Scientist: The target is chemotaxis protein CheX from Oryzihumus: MTLDPKDLAEIEEIARDVWSSLLGLEITVAQAPDACPEEVATAVVTVSGDAHGVVGVQTSGAGARAMAAAMFMMGADEVGEAEVADALGELTNVVGGNVKGLLPGSNRLSLPTVLDGGVEDPRDLTRPPLAEVFLSCDGEPVLIALYALAAVPSAATPERILS

The starting binder is: SARLRELLRHFFRVLRAQVRHEFGAEFATYPSYRDDPEVRAFSVKIGRKFGRKYGLSEAEIEEFLRMFREELARRP

Predicted starting complex, target first:
């Protein structure tokens, strides 16, 4: 799974389309933030098949709550953890599905996984990202990151040991 | 249309969250949206608000609500 500069522009367009169609919000390209937000919310989906990779979406805690509020047409004070997880998961599923369409061959998308709070960097995946797209939505940072997984070894990970 | 079909799928997600918050999780069901007078009225109200949020004209909102009612009628 290899991306080039034109694919970054396509990811930016995917973000604009998804934020508009799913949330009714405008999202714009931004510079990488000077510091990681104190609180972050991250979800990932895995692409498997002829290509292998991970699509991650990260925003601040405040950004995640605002996103959920927009998605569900609720006040921010009415949004709980379940709504935040549902919104971030659905958003990442839609972004991941569109990014999958940029990849060669026939591929499948996993269900989204919402990562534990307190993760400072979505690149806590063990490899450098293939691409990072920094954006902003209503003043909150948004990161879309792609990671290559050369032959996904998840079957050889502690997954079989854990129940 | 394809656009209204996609909006309807998204609307059911929104409606589930809204009804759960307003009435409780046990009311976030297709029979409640269809048959409970209070939940049904609320569902239509939220549907109009949803349509306006996504830029539907008033005529498109009426078509959207018709599609919503038809989808509910297909469910047991």
């Amino acid at each position: 799974m290899t991306l080039d500069p034109k694919d970054l522009a396509e990811i930016e367009e995917i973000a604009r389309d998804v934020w508009s169609s799913l949330l009714g919000l405008e999202i714009t390209v931004a510079q990488a933030p000077d510091a990681c937000p104190e609180e972050v919310a991250t979800a990932v989906v895995t692409v498997s098949g002829d290509a292998h990779g991970v699509v991650g979406v990260q925003t601040s805690g405040a950004g995640a709550r605002a996103m959920a509020a927009a998605m569900f047409m609720m006040g921010a004070d009415e949004v709980g953890e379940a709504e935040v997880a549902d919104a971030l998961g659905e958003l990442t599923n839609v972004v991941g599905g569109n990014v999958k369409g940029l990849l060669p061959g026939s591929n499948r998308l996993s269900l989204p996984t919402v990562l534990d709070g307190g993760v400072e960097d979505p690149r806590d995946l063990t490899r450098p990202p293939l691409a990072e797209v920094f954006l902003s939505c209503d003043g909150e940072p948004v990161l879309i990151a792609l990671y290559a997984l050369a032959a996904v070894p998840s079957a050889a990970t502690p997954e079989r040991i854990l129940s | 249309s394809a656009r209204l079909r996609e909006l309807l799928r998204h609307f059911f997600r929104v409606l589930r969250a809204q009804v759960r918050h307003e009435f409780g999780a046990e009311f976030a069901t297709y029979p409640s949206y269809r048959d409970d007078p209070e939940v049904r009225a609320f569902s239509v109200k939220i549907g109009r608000k949803f349509g306006r949020k996504y830029g539907l004209s008033e005529a498109e909102i009426e078509e959207f609500l018709r599609m919503f009612r038809e989808e509910l009628a297909r469910r047991p």

Both the complexes and the binding outcomes discussed here are computed, not measured.

I only have budget for variants that improve binding. In the first round, does Gln18→Asn qualify? The binder's Gln18, on helix 1, hydrogen-bonds to the backbone of target Phe72 and Met73.

Colleague: It qualifies; predicted binding goes up, and this becomes the parent sequence. Asn18 keeps only the bond to Phe72. The shorter amide may reach that backbone with less flexibility to give up.

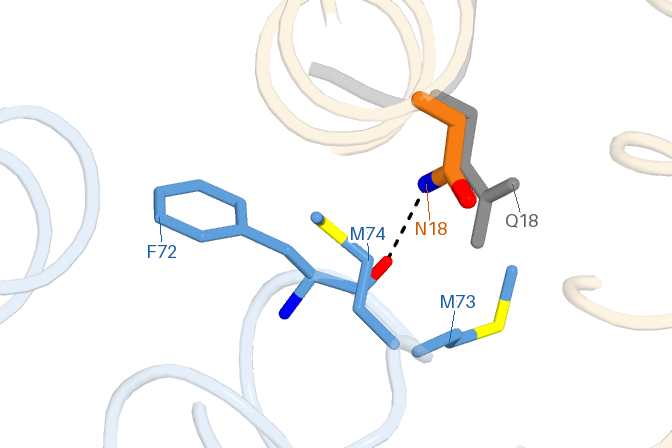
Gln18→Asn near target Phe72, Met73 and Met74, with the old side chain gray, the new one orange and target residues blue. The close-ups each come from a single predicted structure, whose polar contacts are dashed; the text counts only contacts that most of the models share.

Scientist: Arg13, also on helix 1, lies against target Glu90 and forms a salt bridge with it. Is Arg13→Gln deleterious?

Colleague: No, it is predicted to be highly advantageous, and we carry it forward. Gln13 hydrogen-bonds to target Ser21, and the binder's Ile46 now meets target Met73. Despite the lost salt bridge, a smaller side chain may let the binder settle more snugly.

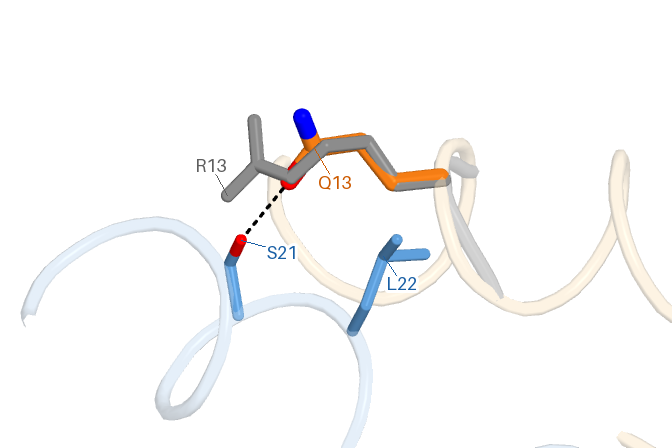
Arg13→Gln beside target Ser21 and Leu22, with the old binder laid onto the new pose.

Scientist: On helix 3, Lys53 hydrogen-bonds to the backbone of target Leu23 and Ala70 and rests on Met73. Does binding get worse or better with Lys53→Leu?

Colleague: Much worse, the predictions say, with no reliable bound arrangement. Leucine cannot donate side-chain hydrogen bonds to backbone carbonyls, which probably removes an anchor.

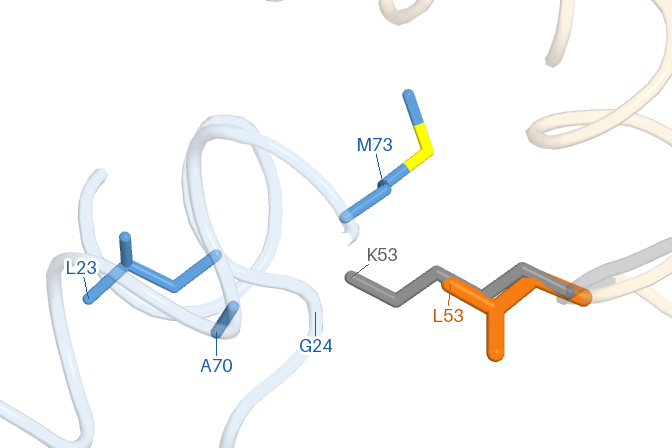
Lys53→Leu laid onto the earlier pose, near target Leu23, Gly24, Ala70 and Met73.

Scientist: Consider His10→Tyr/Ala17→Met, on helix 1. His10 contacts target Ser21, while Ala17 sits against target Met71 and Glu90. Does the pair raise, lower or preserve binding?

Colleague: It lowers predicted binding. Tyr10 stays on Ser21, and Met17 extends to target Phe72 and Asp86, while the binder's Gln13 loses its hydrogen bond. Extra bulk may disturb the helix, but either replacement could be responsible.

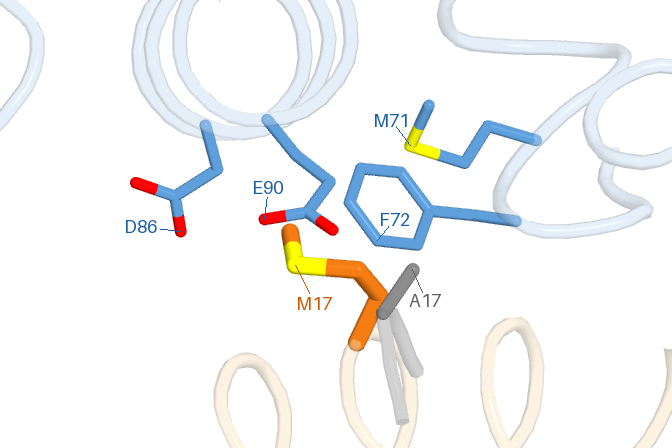
Ala17→Met among target Met71, Phe72, Asp86 and Glu90.

Scientist: Would Val14→Ser/Ile46→Leu/Tyr54→Ser earn a place in my budget? Val14 rests on target Leu22, Ile46 on target Met73, and Tyr54 grazes target Ser20 and Gly24.

Colleague: It wouldn't; predicted binding drops sharply. Leu46 still meets Met73, but Ser14 only brushes the target and Ser54 has no lasting contact. Lost hydrophobic packing at 14 is a plausible cause, though it isn't isolated.

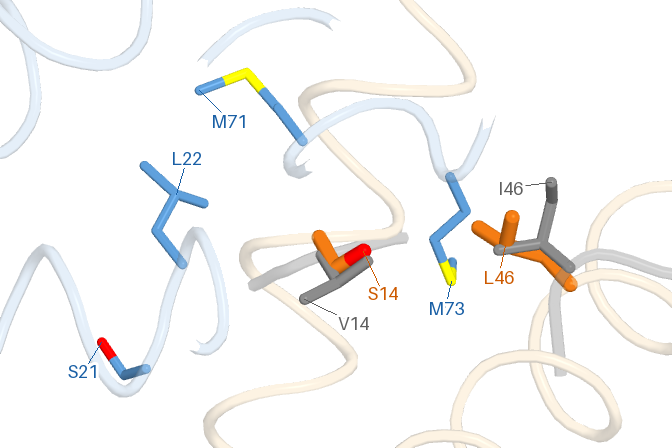
Val14→Ser/Ile46→Leu with target Ser21, Leu22, Met71 and Met73.

Scientist: Lys49 lies along target Met73 and hydrogen-bonds to its backbone. Lys53 still holds the backbone of target Leu23 and Ala70, with Tyr54 at the fringe. Is Lys49→Trp/Lys53→Trp/Tyr54→Asn deleterious?

Colleague: Yes, severely so in the predictions, which find no convincing complex. Rigid indole rings probably cannot reach the backbone as flexible lysines do, although the three replacements can't be judged separately.

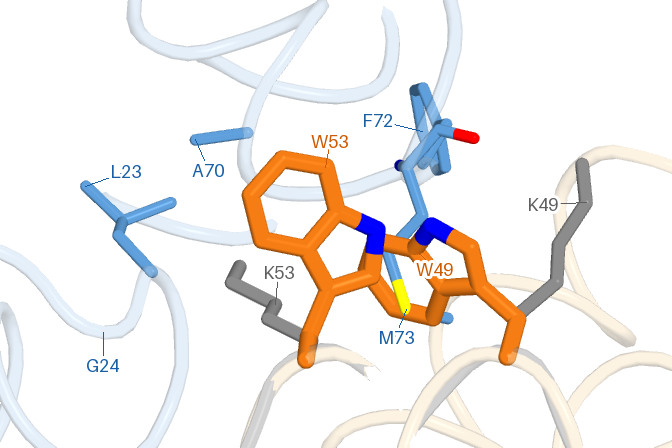
Lys49→Trp/Lys53→Trp laid onto the earlier pose, near target Leu23, Ala70 and Met73.

Scientist: Is binding worse or better with Val14→Ile/Phe50→Met? Val14 contacts target Leu22, and Phe50, on helix 3, only skims target Met73.

Colleague: Worse, most likely, going by the models. Ile14 and Met50 touch the same residues as before, so the contacts don't explain the decline.

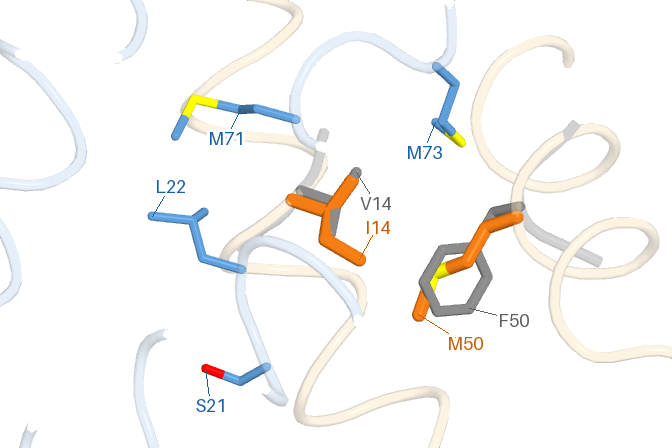
Val14→Ile/Phe50→Met near target Ser21, Leu22, Met71 and Met73.

Scientist: Consider Glu6→His, early in helix 1, where the glutamate has no stable contact with the target. Does it raise, lower or preserve binding?

Colleague: It is predicted to lower it. His6 finds no steady partner either. Elsewhere, the binder's Gln13 trades its bond to target Ser21 for contact with Val94, Tyr54 engages Ser21, and the binder's His21 slips off target Asp86. That suggests a shifted pose, with no obvious cause.

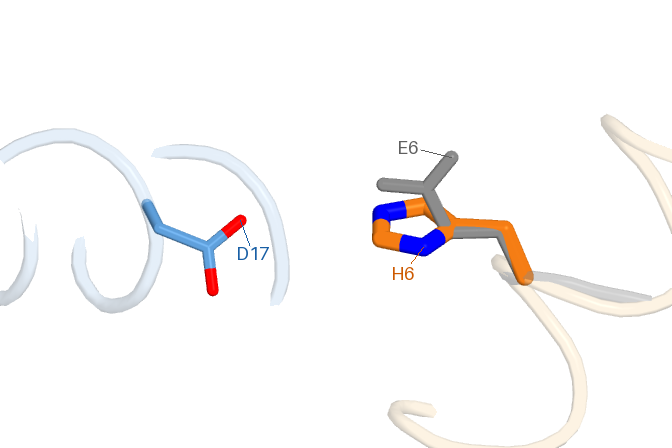
Glu6→His near target Asp17, with the old binder laid onto the new pose.

Scientist: Lys53 bonds to the backbone of target Leu23 and Ala70 and leans on Met73. If I pay only for improvements, does Lys53→Arg qualify?

Colleague: It doesn't; predicted binding is about flat, so the parent sequence keeps lysine. Arginine makes the same contacts, suggesting that either long, positively charged donor can serve here.

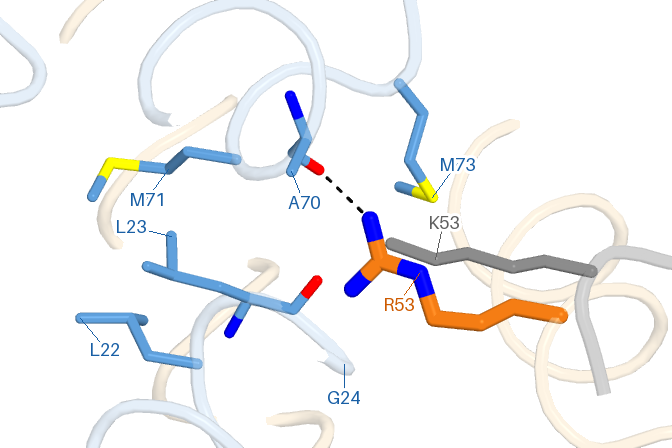
Lys53→Arg with target Leu23, Ala70 and Met73.

Scientist: Is Phe50→Pro deleterious, given that Phe50 makes only glancing contact with target Met73?

Colleague: Yes, strongly, according to the predictions, and no dependable pose emerges. Proline lacks the backbone hydrogen a helix needs, so it probably distorts helix 3 between Lys49 and Lys53.

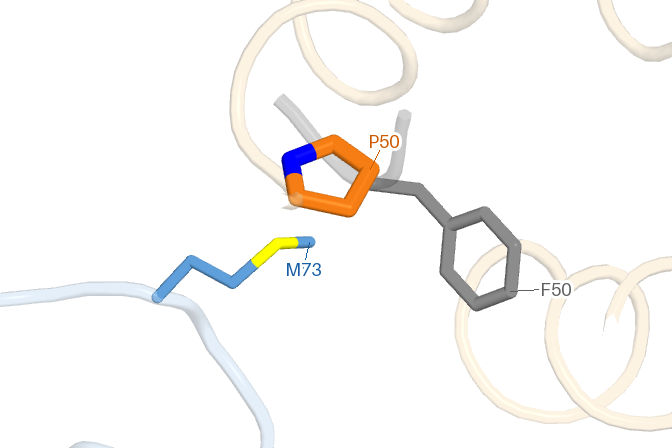
Phe50→Pro near target Met73.

Scientist: Can you tell me whether binding gets worse or better with Lys53→Arg/Tyr54→Gln? Lys53 has its backbone bonds to target Leu23 and Ala70, and Tyr54 brushes target Ser20 and Gly24.

Colleague: Better, by prediction, and this is the new parent sequence. Arg53 adds a bond to the backbone of target Leu22 and lies against Leu23 and Gly24 instead of Met73. Gln54 has no steady contact, and Gln13 loses its bond to target Ser21. Since arginine alone was neutral, removing the tyrosine ring may give it room to settle.

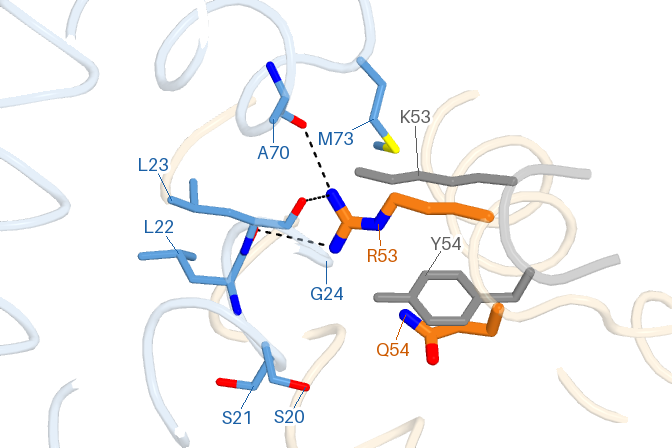
Lys53→Arg/Tyr54→Gln beside target Ser20, Leu22, Leu23, Gly24 and Ala70.

Scientist: Consider His10→Ala/Ala17→Leu. His10 touches target Ser21, and Ala17 touches target Met71 and Glu90. Is binding raised, lowered or preserved?

Colleague: Lowered, in the models. Ala10 adds target Leu22, Leu17 adds target Phe72 and Asp86, and Gln54 bonds to the backbone of target Ser20 and Ser21. However, the binder's His21 loses its hold on Asp86, perhaps displaced by the leucine one turn away.

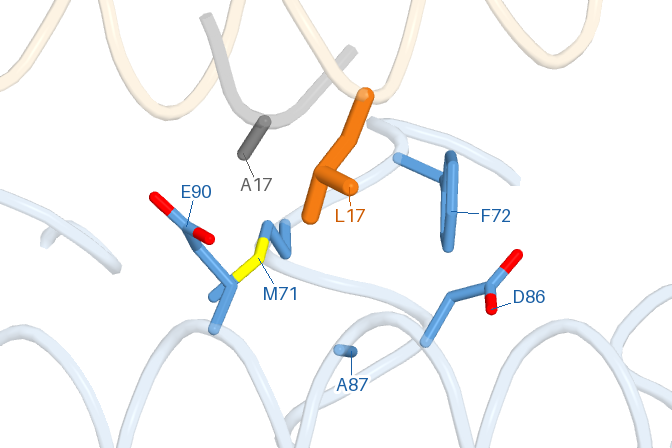
Ala17→Leu among target Met71, Phe72, Asp86, Ala87 and Glu90.

Scientist: Lys49 both rests on target Met73 and bonds to its backbone. Does Lys49→Met qualify for my budget?

Colleague: It doesn't; predicted binding falls steeply. Methionine keeps the packing but loses the hydrogen bond, and the binder's His21 no longer lies against target Asp86. Lysine's charged tip appears to matter beyond its hydrocarbon stem.

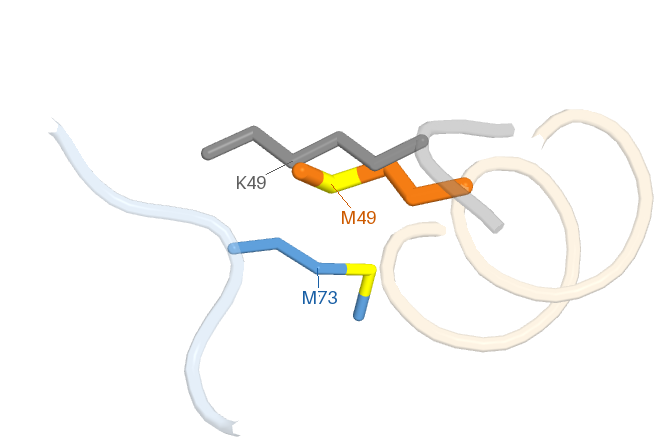
Lys49→Met beside target Met73.

Scientist: Gln13 now lightly touches target Ser21, Leu22, Glu90 and Val94. Asn18 bonds to the backbone of target Met71 and contacts Phe72. Is Gln13→Asn/Asn18→Asp deleterious?

Colleague: Yes, the predicted loss is large, and the binder has no trustworthy placement. Aspartate cannot donate to a backbone carbonyl and brings negative charge toward an acidic surface. That may be the cause, but the shorter residue at 13 could contribute.

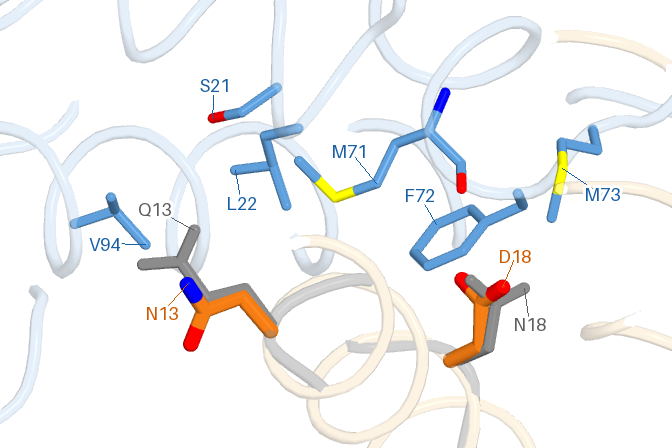
Gln13→Asn/Asn18→Asp laid onto the earlier pose, near target Ser21, Leu22, Met71, Phe72 and Val94.

Scientist: Does binding get worse or better with Ala17→Leu alone? The alanine still sits against target Met71 and Glu90.

Colleague: Far worse, by prediction. Leu17 keeps Glu90 but loses Met71. Along with the earlier methionine and leucine variants, this suggests a gap that suits a small residue. The loss was milder alongside His10→Ala, which may let the helix adjust.

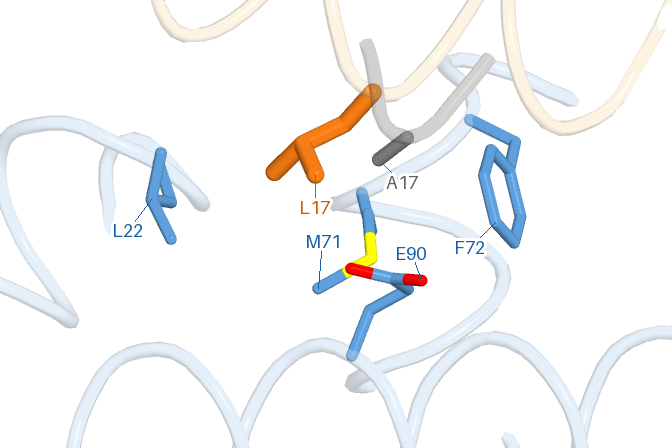
Ala17→Leu near target Leu22, Met71, Phe72 and Glu90.

Scientist: Consider Gln13→Ile, where glutamine just grazes target Ser21, Leu22, Glu90 and Val94. Does it raise, lower or preserve binding?

Colleague: It lowers predicted binding greatly. Ile13 packs against Leu22, Glu90 and Val94, and the binder's His10 and Gln54 gain contacts. But Ala17 leaves Glu90, and the binder's His21 loses target Asp86. The new packing may seat the helix in a way that suits that histidine poorly.

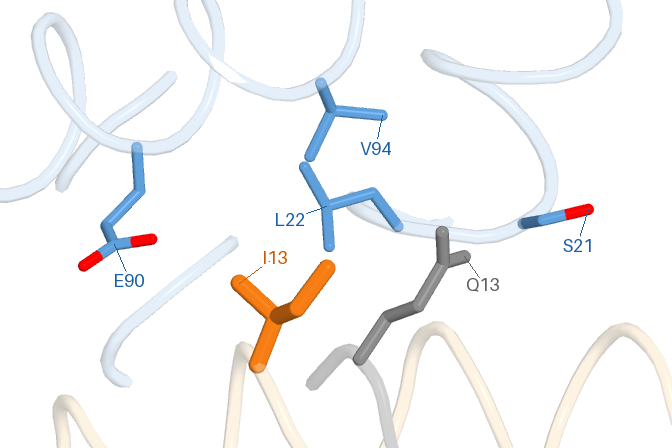
Gln13→Ile among target Ser21, Leu22, Glu90 and Val94.

Scientist: The binder's His21 contacts target Phe72, Ala82, Glu83 and Asp86, hydrogen-bonding to both acids. Is His21→Phe worth my budget?

Colleague: It isn't; predicted binding goes far down, leaving no credible complex. Phenylalanine offers a ring without hydrogen-bond donors, probably a poor neighbor for those carboxylates.

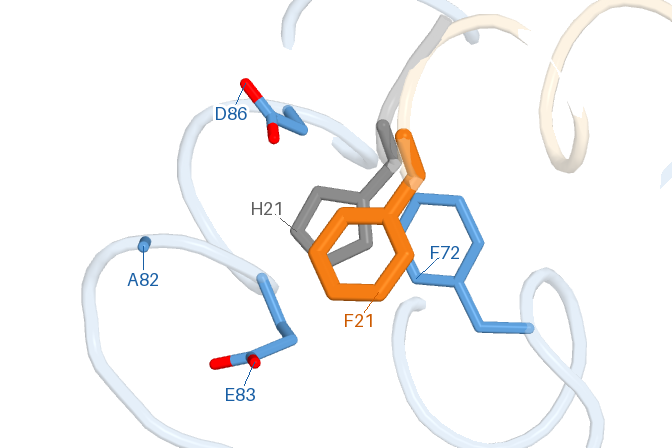
His21→Phe near target Phe72, Ala82, Glu83 and Asp86.

Scientist: Is Glu6→His/Gln13→Ile/His21→Lys deleterious? Glu6 has no steady partner, Gln13 skims the patch around target Leu22 and Val94, and His21 bonds to target Glu83 and Asp86.

Colleague: No, it is predicted to be advantageous, and it becomes the parent sequence. His6 now hydrogen-bonds to target Asp17 and Ser21. Ile13 packs against target Leu22, Glu90 and Val94, and Lys21 lies along target Phe72, Met74 and Glu83. The binder's Leu7 gains target Ser21, His10 gains Leu22, and Ala17 exchanges Glu90 for Phe72.

His6 and Ile13 each hurt alone in earlier parents, and both loosened His21 from Asp86. A flexible, positive lysine may accommodate that shift, but it was never tried alone, so the gain belongs to the combination.

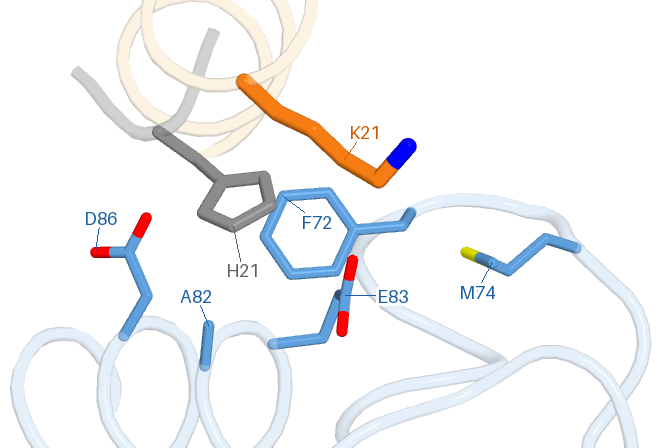
His21→Lys with target Phe72, Met74, Ala82, Glu83 and Asp86.

Scientist: Which design comes out best overall?

Colleague: That one, with a confidently modeled interface and predicted binding far better than at the start. It carries Glu6→His/Arg13→Ile/Gln18→Asn/His21→Lys/Lys53→Arg/Tyr54→Gln.

Its sequence is: SARLRHLLRHFFIVLRANVRKEFGAEFATYPSYRDDPEVRAFSVKIGRKFGRRQGLSEAEIEEFLRMFREELARRP

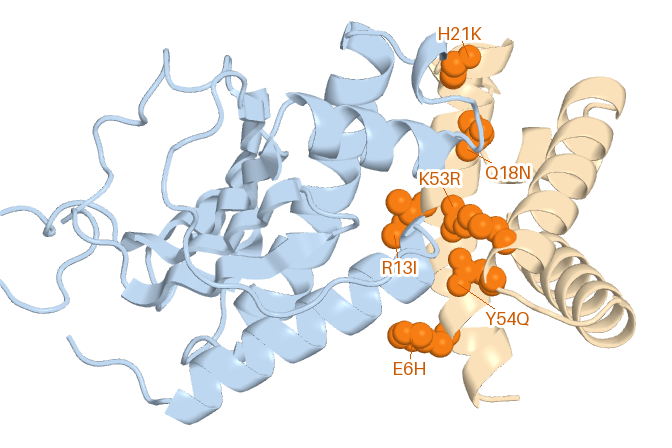
The whole final complex, with the target pale blue, the binder pale orange and side chains that differ from the start as orange spheres.

Scientist: So what does this target want from a binder?

Colleague: The predictions favor hydrogen-bond donors aimed at its exposed backbone. In the final binder, Asn18 reaches target Met71, Lys49 reaches Met73, and Arg53 reaches Leu22, Leu23 and Ala70. Beside the arginine, glutamine is preferred to tyrosine at 54, where it ends up bonding to the backbone of target Ser20 and Gly24.

They also favor compact packing: the binder's His10 and Val14 on target Leu22, a small Ala17 against Met71 and Phe72, and Ile46 on Met73. Positive side chains face the target's acidic patch, with Arg16 paired to Glu90, Arg20 to Asp86 and Glu90, and Lys21 beside Glu83. Ile13 and His6 are favored only as a set with Lys21.

The predictions argue against hydrophobic replacements at binder positions 21, 49 and 53, bulk at 17, proline within helix 3 and, less certainly, serine at 14 or an acid at 18. Added contacts alone are a poor guide, since several variants gained them while predicted binding fell.